The target is the ATP synthase epsilon chain from Alphaproteobacteria.

Target sequence: MSDTTNLEIVTPSMVLVSEPVEMVVVPGADGQIGALPRHSKVMSTLDRGIVNIYNDSKISSRVMIDGGIVEINENSVVILAERAEKLDKVNKQILEEKLLDLKAQQNDTDPNISSLAAKNSSFLSAVLENIE

Starting minibinder sequence: ERPLTPERLQRAFRRLKRFVEGIFRRRPPEGEDYRELERIIEEFDRVDPRDVGRQAALLSELMDLERRLVRAR

The two are predicted to dock like this:
């Protein structure tokens, strides 16, 4: 039986991942953090980047995130991300259409709408660059 | 791909709140940032726990505050 830690990746709107994993590598603000079972307690701000999830001694899935924090304890890893997207099972055409809508919203006269659209567009572009 | 329950939103909010309070303990806050933290906390405490949309919005506001604090330092 493989030793595992409980990984959760959540955004304000959804739970993206909730499963036991052998290891997860997260893009911490001061560098990448490898979280294994029985890891000491850490909390850190996260940079935009890819969360690599390991099972069977290899990367089993990848999640792109933008913004947030990670809390690592001895038997759990909780990632609270402002934006997150699974890279393994995305519909590229749907994301491309979403990106076109976001780019149009960047021209909105309401600066709250245009600013948020710019952030979401930037993130979605990065997602598209990282999928096959 | 499951929506957040009120319980998970509250737990996420508490985690982020503790993290931000930790930042303030290491670097005493400037007045506007502390008032914003207090406003977000007070509003979260007043929101109907079943109003998931409002709770999620407040969590997002707290995440924006955390990002600004980290980048300002």
């Amino acid at each position: 039986m493989s030793d595992t830690t409980n990984l959760e990746i959540v955004t304000p709107s959804m739970v993206l991942v909730s499963e036991p994993v052998e290891m997860v590598v997260v893009p911490g603000a001061d560098g990448q953090i490898g979280a294994l079972p029985r890891h000491s307690k850490v909390m850190s701000t996260l940079d935009r980047g890819i969360v690599n999830i390991y099972n069977d001694s290899k990367i089993s899935s990848r999640v792109m995130i933008d913004g947030g924090i990670v809390e690592i304890n001895e038997n759990s890893v909780v990632i609270l991300a402002e934006r997150a997207e699974k890279l393994d099972k995305v519909n590229k055409q749907i994301l491309e259409e979403k990106l076109l809508d976001l780019k149009a919203q960047q021209n909105d006269t309401d600066p709250n709408i245009s600013s948020l659209a710019a952030k979401n567009s930037s993130f979605l572009s990065a997602v598209l660059e990282n999928i096959e | 791909e499951r929506p957040l329950t009120p319980e998970r939103l509250q737990r996420a909010f508490r985690r982020l709140k503790r993290f931000v309070e930790g930042i303030f303990r290491r670097r005493p806050p400037e007045g506007e940032d502390y008032r914003e933290l207090e406003r977000i906390i007070e509003e979260f405490d007043r929101v109907d726990p079943r109003d998931v949309g409002r709770q999620a919005a407040l969590l997002s506001e707290l995440m924006d505050l955390e990002r600004r604090l980290v980048r300002a330092r």

Every structure and every effect on binding described here was predicted by computation, and none was measured.

## Variant 1: Pro29Asp/Met63Leu

The binder carrying Pro29Asp/Met63Leu was predicted to outperform the starting design in binding the target. Met63, in helix 3, had packed against the target's Pro12, Leu80, Ala81 and Glu82, and leucine kept all of these but Ala81. Loop residue 29 made no lasting contact in either form. The less flexible leucine may have suited this largely nonpolar patch, although its effect was not isolated. Both mutations were carried forward.

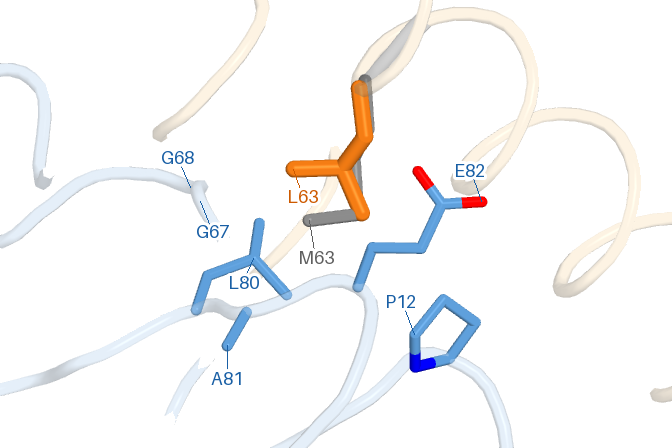
Met63Leu beside the target's Pro12, Leu80, Ala81 and Glu82, with the old side chain in gray, the new one in orange and target residues in blue. The close-ups each come from a single predicted structure, whose polar contacts are dashed; the text follows the consensus of the predictions, so the two can differ.

## Variant 2: Leu4Tyr/Ala12Glu/Asp64His/Arg67Lys

Leu4Tyr/Ala12Glu/Asp64His/Arg67Lys left the predicted hold on the target far looser than that of the best design so far, and no reliable binding mode emerged. Loop residue Leu4 had lain against the target's Val10, Pro12, Met14 and Val15, and Ala12 in helix 1 against its Leu80. In helix 3, Asp64 had sat near the like-charged target Glu82, while Arg67 paired with target Asp66. A charge beside Leu80 was one plausible liability among the four changes.

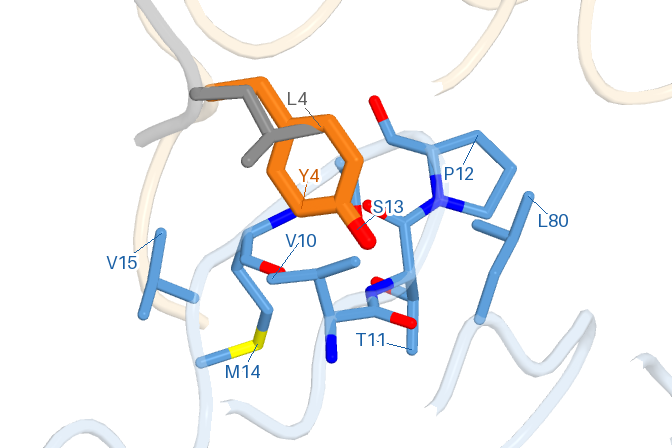
Leu4Tyr near target Val10, Pro12, Met14 and Val15, with the variant laid onto the earlier design's pose.

## Variant 3: Arg2Val/Arg15Met

The modelled interaction with the target was essentially unaffected by Arg2Val/Arg15Met. Loop residue 2 still hydrogen-bonded to target Val15 through its backbone, which needs no particular side chain. In helix 1, Met15 gave up arginine's salt bridge to target Glu71 but packed against Ile69, Glu71, Val78 and Leu80. Wider nonpolar contact may have compensated for the lost ion pair. Neither mutation was kept.

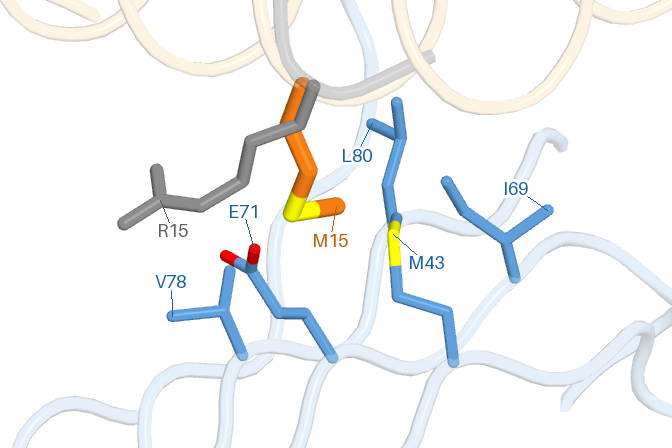
Arg15Met with target Ile69, Glu71, Val78 and Leu80.

## Variant 4: Ala12Val/Phe19His

The complex bearing Ala12Val/Phe19His was expected to be far looser than with the best design so far. Val12 only grazed the target's Leu80, on which alanine had packed. Phe19, in helix 1, had covered target Met43, Ser44, Thr45 and Ile69; histidine retained Met43 and Ile69 and hydrogen-bonded to Thr45. The more polar ring may have been a poor substitute, or the branched valine may have disturbed the seating of the helix.

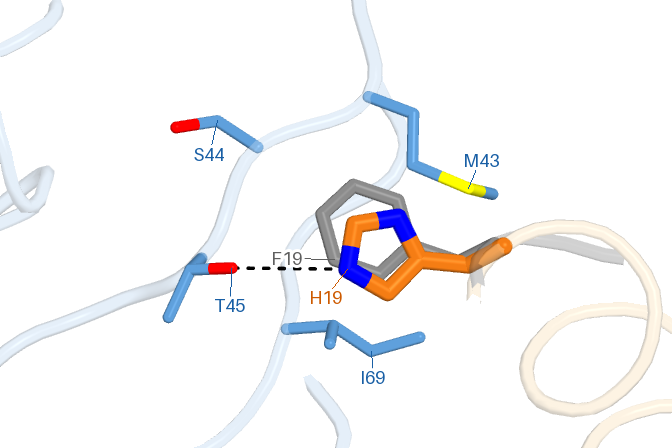
Phe19His with target Met43, Ser44, Thr45 and Ile69.

## Variant 5: Arg8Tyr/Arg15His

Arg8Tyr/Arg15His amounted to a large setback in predicted binding. In helix 1, Tyr8 lost arginine's salt bridge to target Glu8 and lay against Val10 and Val15. His15 replaced the salt bridge to target Glu71 with a hydrogen bond and no longer packed on Val78. Rigid rings may have fitted these sites poorly, and position 15 gained no nonpolar contact in exchange for its ion pair.

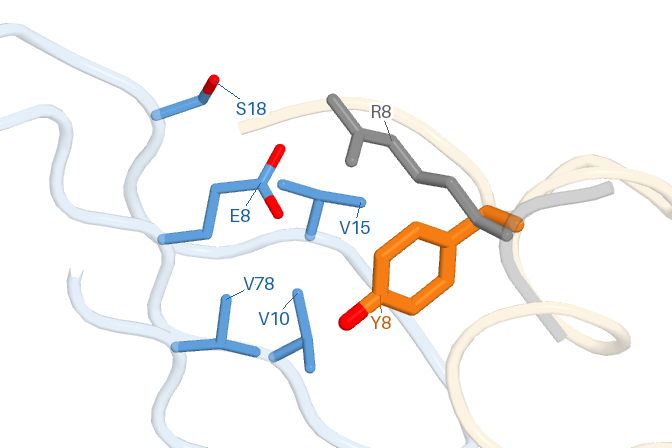
Arg8Tyr with target Glu8, Val10 and Val15.

## Variant 6: Glu7Asp/Ser60Ala

The binder carrying Glu7Asp/Ser60Ala was computed to match the best design so far. Residue 7, in helix 1, had no stable contact before or after. In helix 3, alanine packed on target Pro12, which Ser60 had only brushed, and the binder's Asp64 gained a salt bridge to target Lys119. These additions brought no evident advantage, and the mutations were dropped.

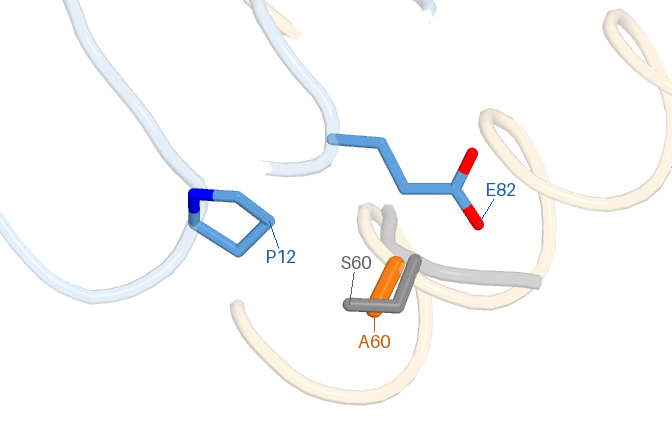
Ser60Ala beside target Pro12 and Glu82.

## Variant 7: Glu1Gly/Glu66His

Glu1Gly/Glu66His tightened the predicted hold on the target. Residue 1 remained at the fringe of target Met14 and Val15. In helix 3, His66 preserved glutamate's hydrogen bond to target Thr45 and its contact with Ile69, and added packing on Thr45 and Gly68. A ring able to both pack and hydrogen-bond may explain the gain, which came even though the binder's Leu4 lost contact with target Val10 and Pro12. Both mutations joined the best design so far.

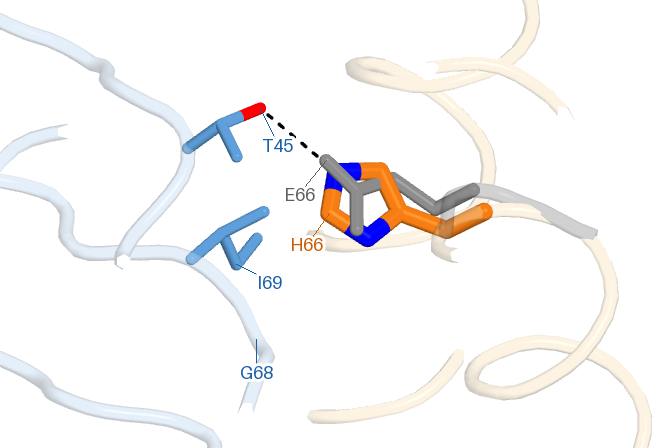
Glu66His with target Thr45, Gly68 and Ile69.

## Variant 8: Arg15Ile/Ser60Trp

The modelled interaction suffered with Arg15Ile/Ser60Trp. Ile15 packed on target Glu71 and Val78, giving up the salt bridge without reaching Ile69 or Leu80 as methionine had. Trp60 added packing on target Pro12 and Glu82, and the binder's Arg11 found a salt bridge to target Glu8. Either the limited reach of isoleucine or the bulk of tryptophan could have outweighed these additions.

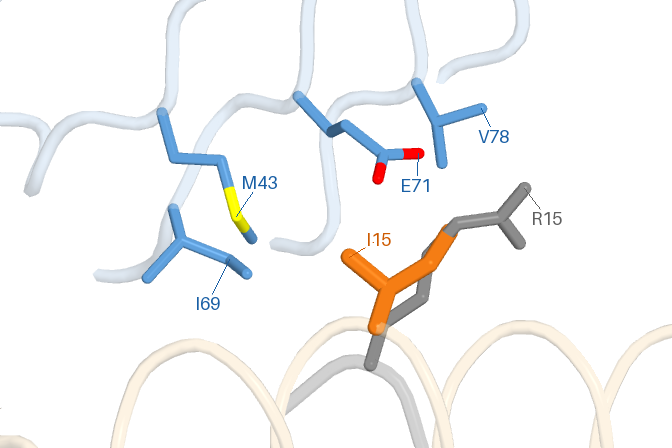
Arg15Ile with target Ile69, Glu71 and Val78.

## Variant 9: Leu59Asp/His66Val

The complex bearing Leu59Asp/His66Val was expected to be much looser than with the best design so far, and the binder could not be placed with confidence. Leu59, in helix 3, had rested on target Pro12 and Leu80, where a carboxylate would be costly to bury. Valine, for its part, could not reproduce the histidine's hydrogen bond to target Thr45. Either change could have contributed.

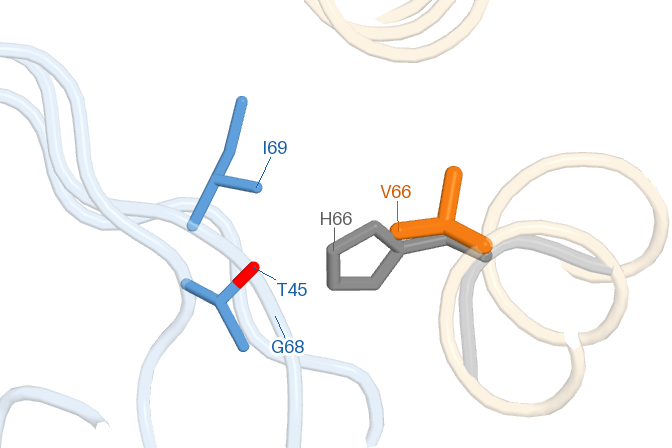
His66Val near target Thr45, Gly68 and Ile69, with the variant laid onto the earlier design's pose.

## Variant 10: Arg8Asn/Phe19Ile/Ala56Leu/Ser60Lys

Arg8Asn/Phe19Ile/Ala56Leu/Ser60Lys was a severe predicted setback, with no dependable model of the complex. It removed the arginine that paired with target Glu8 and the aromatic ring that spanned Met43, Ser44, Thr45 and Ile69. It also enlarged two small helix 3 residues facing target Pro12. Lost packing and crowding were both possible causes.

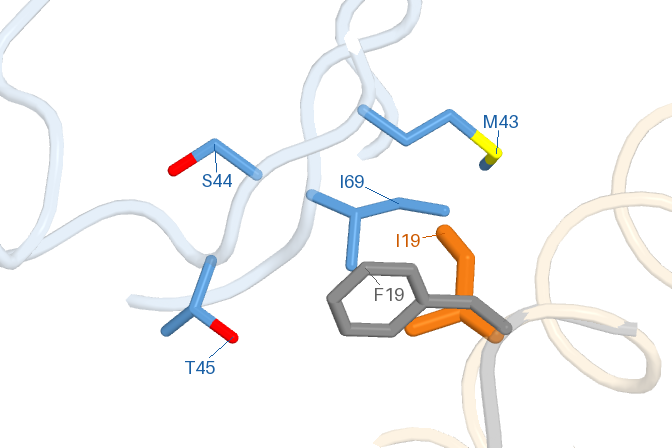
Phe19Ile near target Met43, Ser44, Thr45 and Ile69, with the variant laid onto the earlier design's pose.

## Variant 11: Leu9Val/Phe24Leu

The binder carrying Leu9Val/Phe24Leu was predicted to bind about as well as the best design so far. Both residues lay in helix 1, where Leu9 had only skimmed target Pro12 and Phe24 had no persistent contact. Neither replacement engaged the target. The binder's Leu4 traded target Ser13 and Val15 for Pro12, on which Ser60 also settled. The mutations were not retained.

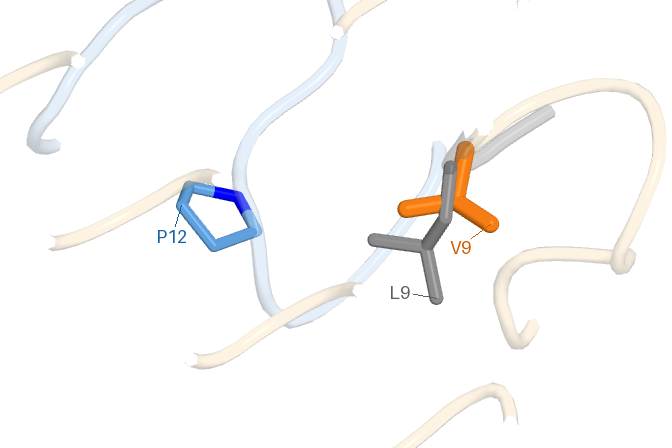
Leu9Val near target Pro12.

## Variant 12: Arg8Asp/Gln10Asp/Phe24Leu/His66Gln

Arg8Asp/Gln10Asp/Phe24Leu/His66Gln left the computed hold on the target about as it was. Asp8 lost the salt bridge to target Glu8 but still touched Val15, and binder residues 10 and 24 stayed clear of the interface. Gln66 kept only the contact with target Ile69. Neither that salt bridge nor the hydrogen bond to target Thr45 therefore appeared indispensable. The best design so far was unchanged.

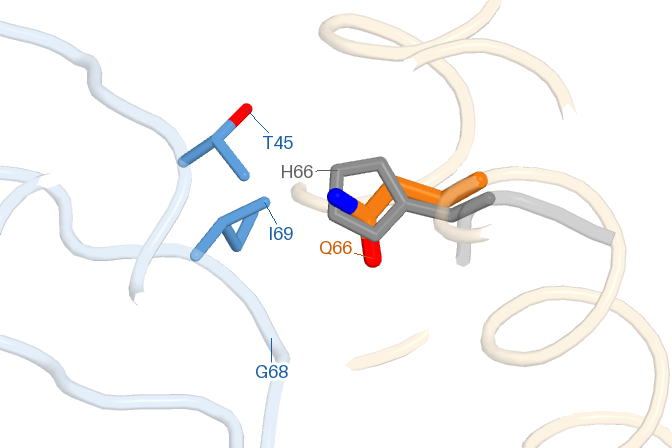
His66Gln with target Thr45, Gly68 and Ile69.

## Variant 13: Arg8Asp/Arg15Leu/Glu42Arg/Leu59Phe

The modelled interaction benefited from Arg8Asp/Arg15Leu/Glu42Arg/Leu59Phe. Leu15 exchanged the salt bridge for packing across target Met43, Glu71, Val78 and Leu80, while Phe59 added Thr11 to the Pro12 and Leu80 contacts of leucine. Asp8 again touched only target Val15, and residue 42, in helix 2, stayed away from the target. The binder's Ser60 gained packing on target Pro12 and a hydrogen bond to Glu82, as Arg67 lost its salt bridge to Glu82. Fuller coverage of the nonpolar surface around Leu80 was a likely explanation, though no mutation could be credited alone. All four were carried forward.

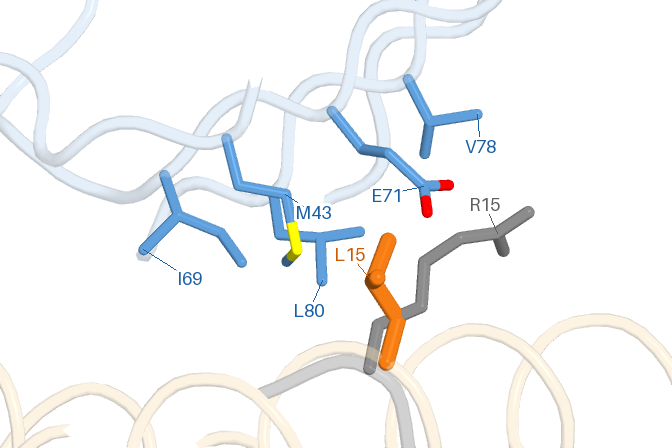
Arg15Leu with target Met43, Glu71, Val78 and Leu80.

## Variant 14: Arg2Leu/Phe19Trp/Asp64Asn/Val70Ile

The complex bearing Arg2Leu/Phe19Trp/Asp64Asn/Val70Ile was expected to be far looser than with the best design so far, and the binder adopted a different orientation. Residue 2 lost its salt bridge to target Glu8 and its backbone bond to Val15. Trp19 left the Met43 and Ile69 site for the region around target Pro12 and Leu80. Residue 70, in helix 3, moved from target Thr45 to Ser13, Met14 and Val15, and residue 64 lost a marginal contact with Lys119. Tryptophan may have been too large for the original site, although the rearrangement obscured individual effects.

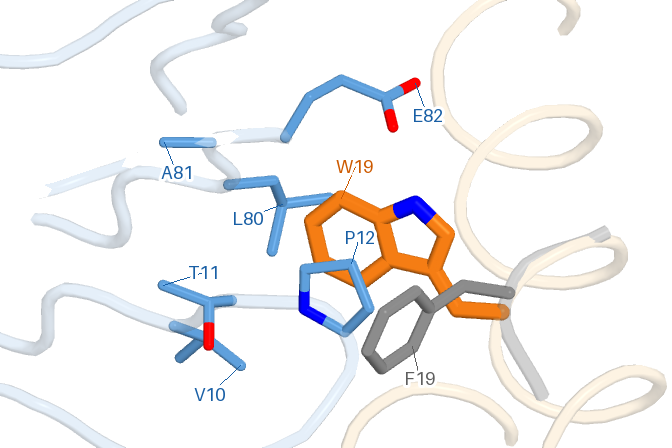
Phe19Trp with target Val10, Pro12, Leu80 and Glu82, with the old binder laid onto the new pose.

## Variant 15: Ala56Val/Phe59Met

Ala56Val/Phe59Met was a setback in predicted binding. Val56 packed more fully on target Pro12 than alanine had, but Met59 kept only Pro12 and relinquished Thr11 and Leu80. The binder's Leu63 also lost target Leu80, and Ser60 lost Pro12 and Glu82, although Arg67 regained its salt bridge to Glu82. Poorer packing of helix 3 on Leu80 plausibly accounted for the decline.

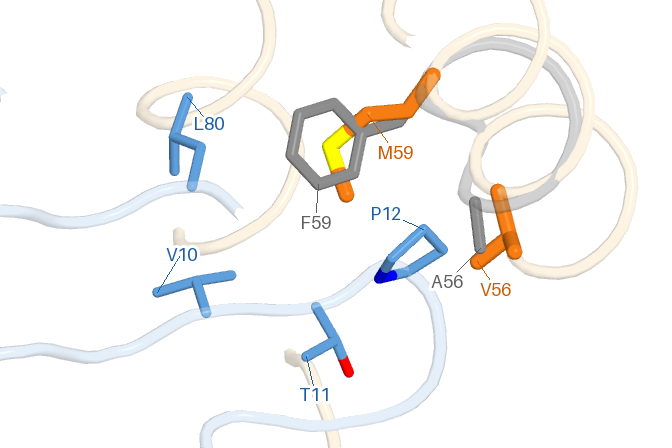
Phe59Met and Ala56Val with target Thr11, Pro12 and Leu80.

## Variant 16: Arg18Lys/Arg67Met

The binder carrying Arg18Lys/Arg67Met was computed to be on a par with the best design so far. In helix 1, Lys18 did not maintain arginine's salt bridge to target Glu71. Met67 gave up a salt bridge and a hydrogen bond to target Asp66, but also removed a positive charge from beside target Arg83. These effects may have cancelled, or each may have been small. Neither mutation was adopted.

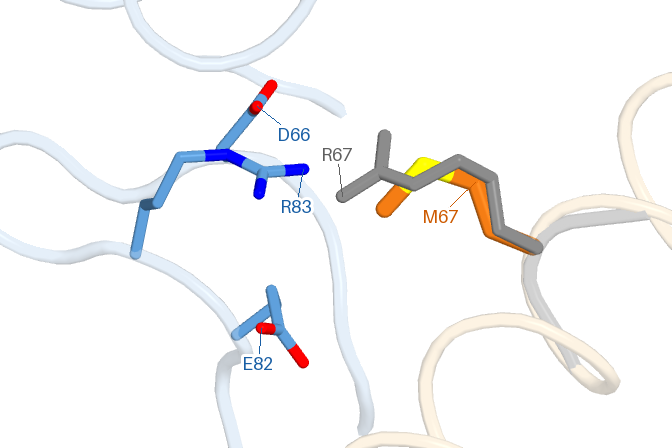
Arg67Met with target Asp66, Glu82 and Arg83.

## The resulting design

Variant 13 was the best overall, with a confidently modelled interface and far better predicted binding than the starting design. It carried Glu1Gly/Arg8Asp/Arg15Leu/Pro29Asp/Glu42Arg/Leu59Phe/Met63Leu/Glu66His.

Final sequence: GRPLTPEDLQRAFRLLKRFVEGIFRRRPDEGEDYRELERIIREFDRVDPRDVGRQAALFSELLDLHRRLVRAR

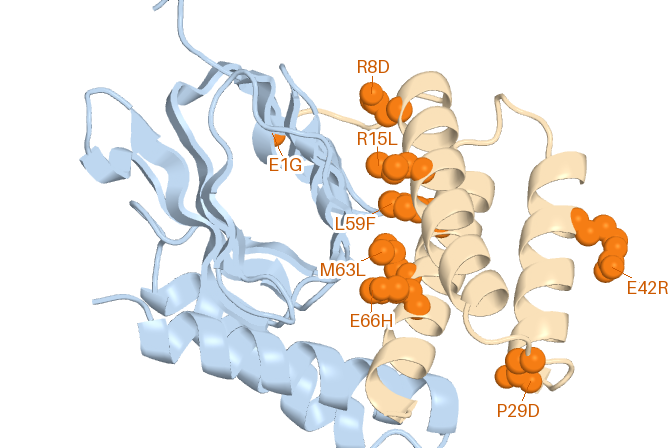
The whole final complex, with the target in pale blue, the binder in pale orange and side chains that differ from the start as orange spheres.

## What the target asks of a binder

The predictions favored close nonpolar packing by helices 1 and 3 across the target's Pro12, Met43, Ile69, Val78 and Leu80. In helix 1, the preferred binder residues were a small alanine at 12, leucine at 15 and phenylalanine at 19, with Leu16 resting on target Ile69. In helix 3, they were phenylalanine at 59 and leucine at 63 over target Pro12 and Leu80, with small residues at 56 and 60. Histidine at 66 and valine at 70 covered target Thr45, though glutamine was tolerated at 66. The N-terminal loop supplied a backbone hydrogen bond from position 2 to target Val15 and packing from Leu4.

Salt bridges from binder positions 8, 15, 18 and 67 could be given up without a net predicted loss. The predictions argued against acidic residues at 12 or 59, bulky ones at 56 or 60, replacement of Phe19, and changes that uncovered target Leu80. Because every variant combined mutations, these preferences remain inferences from patterns across the variants.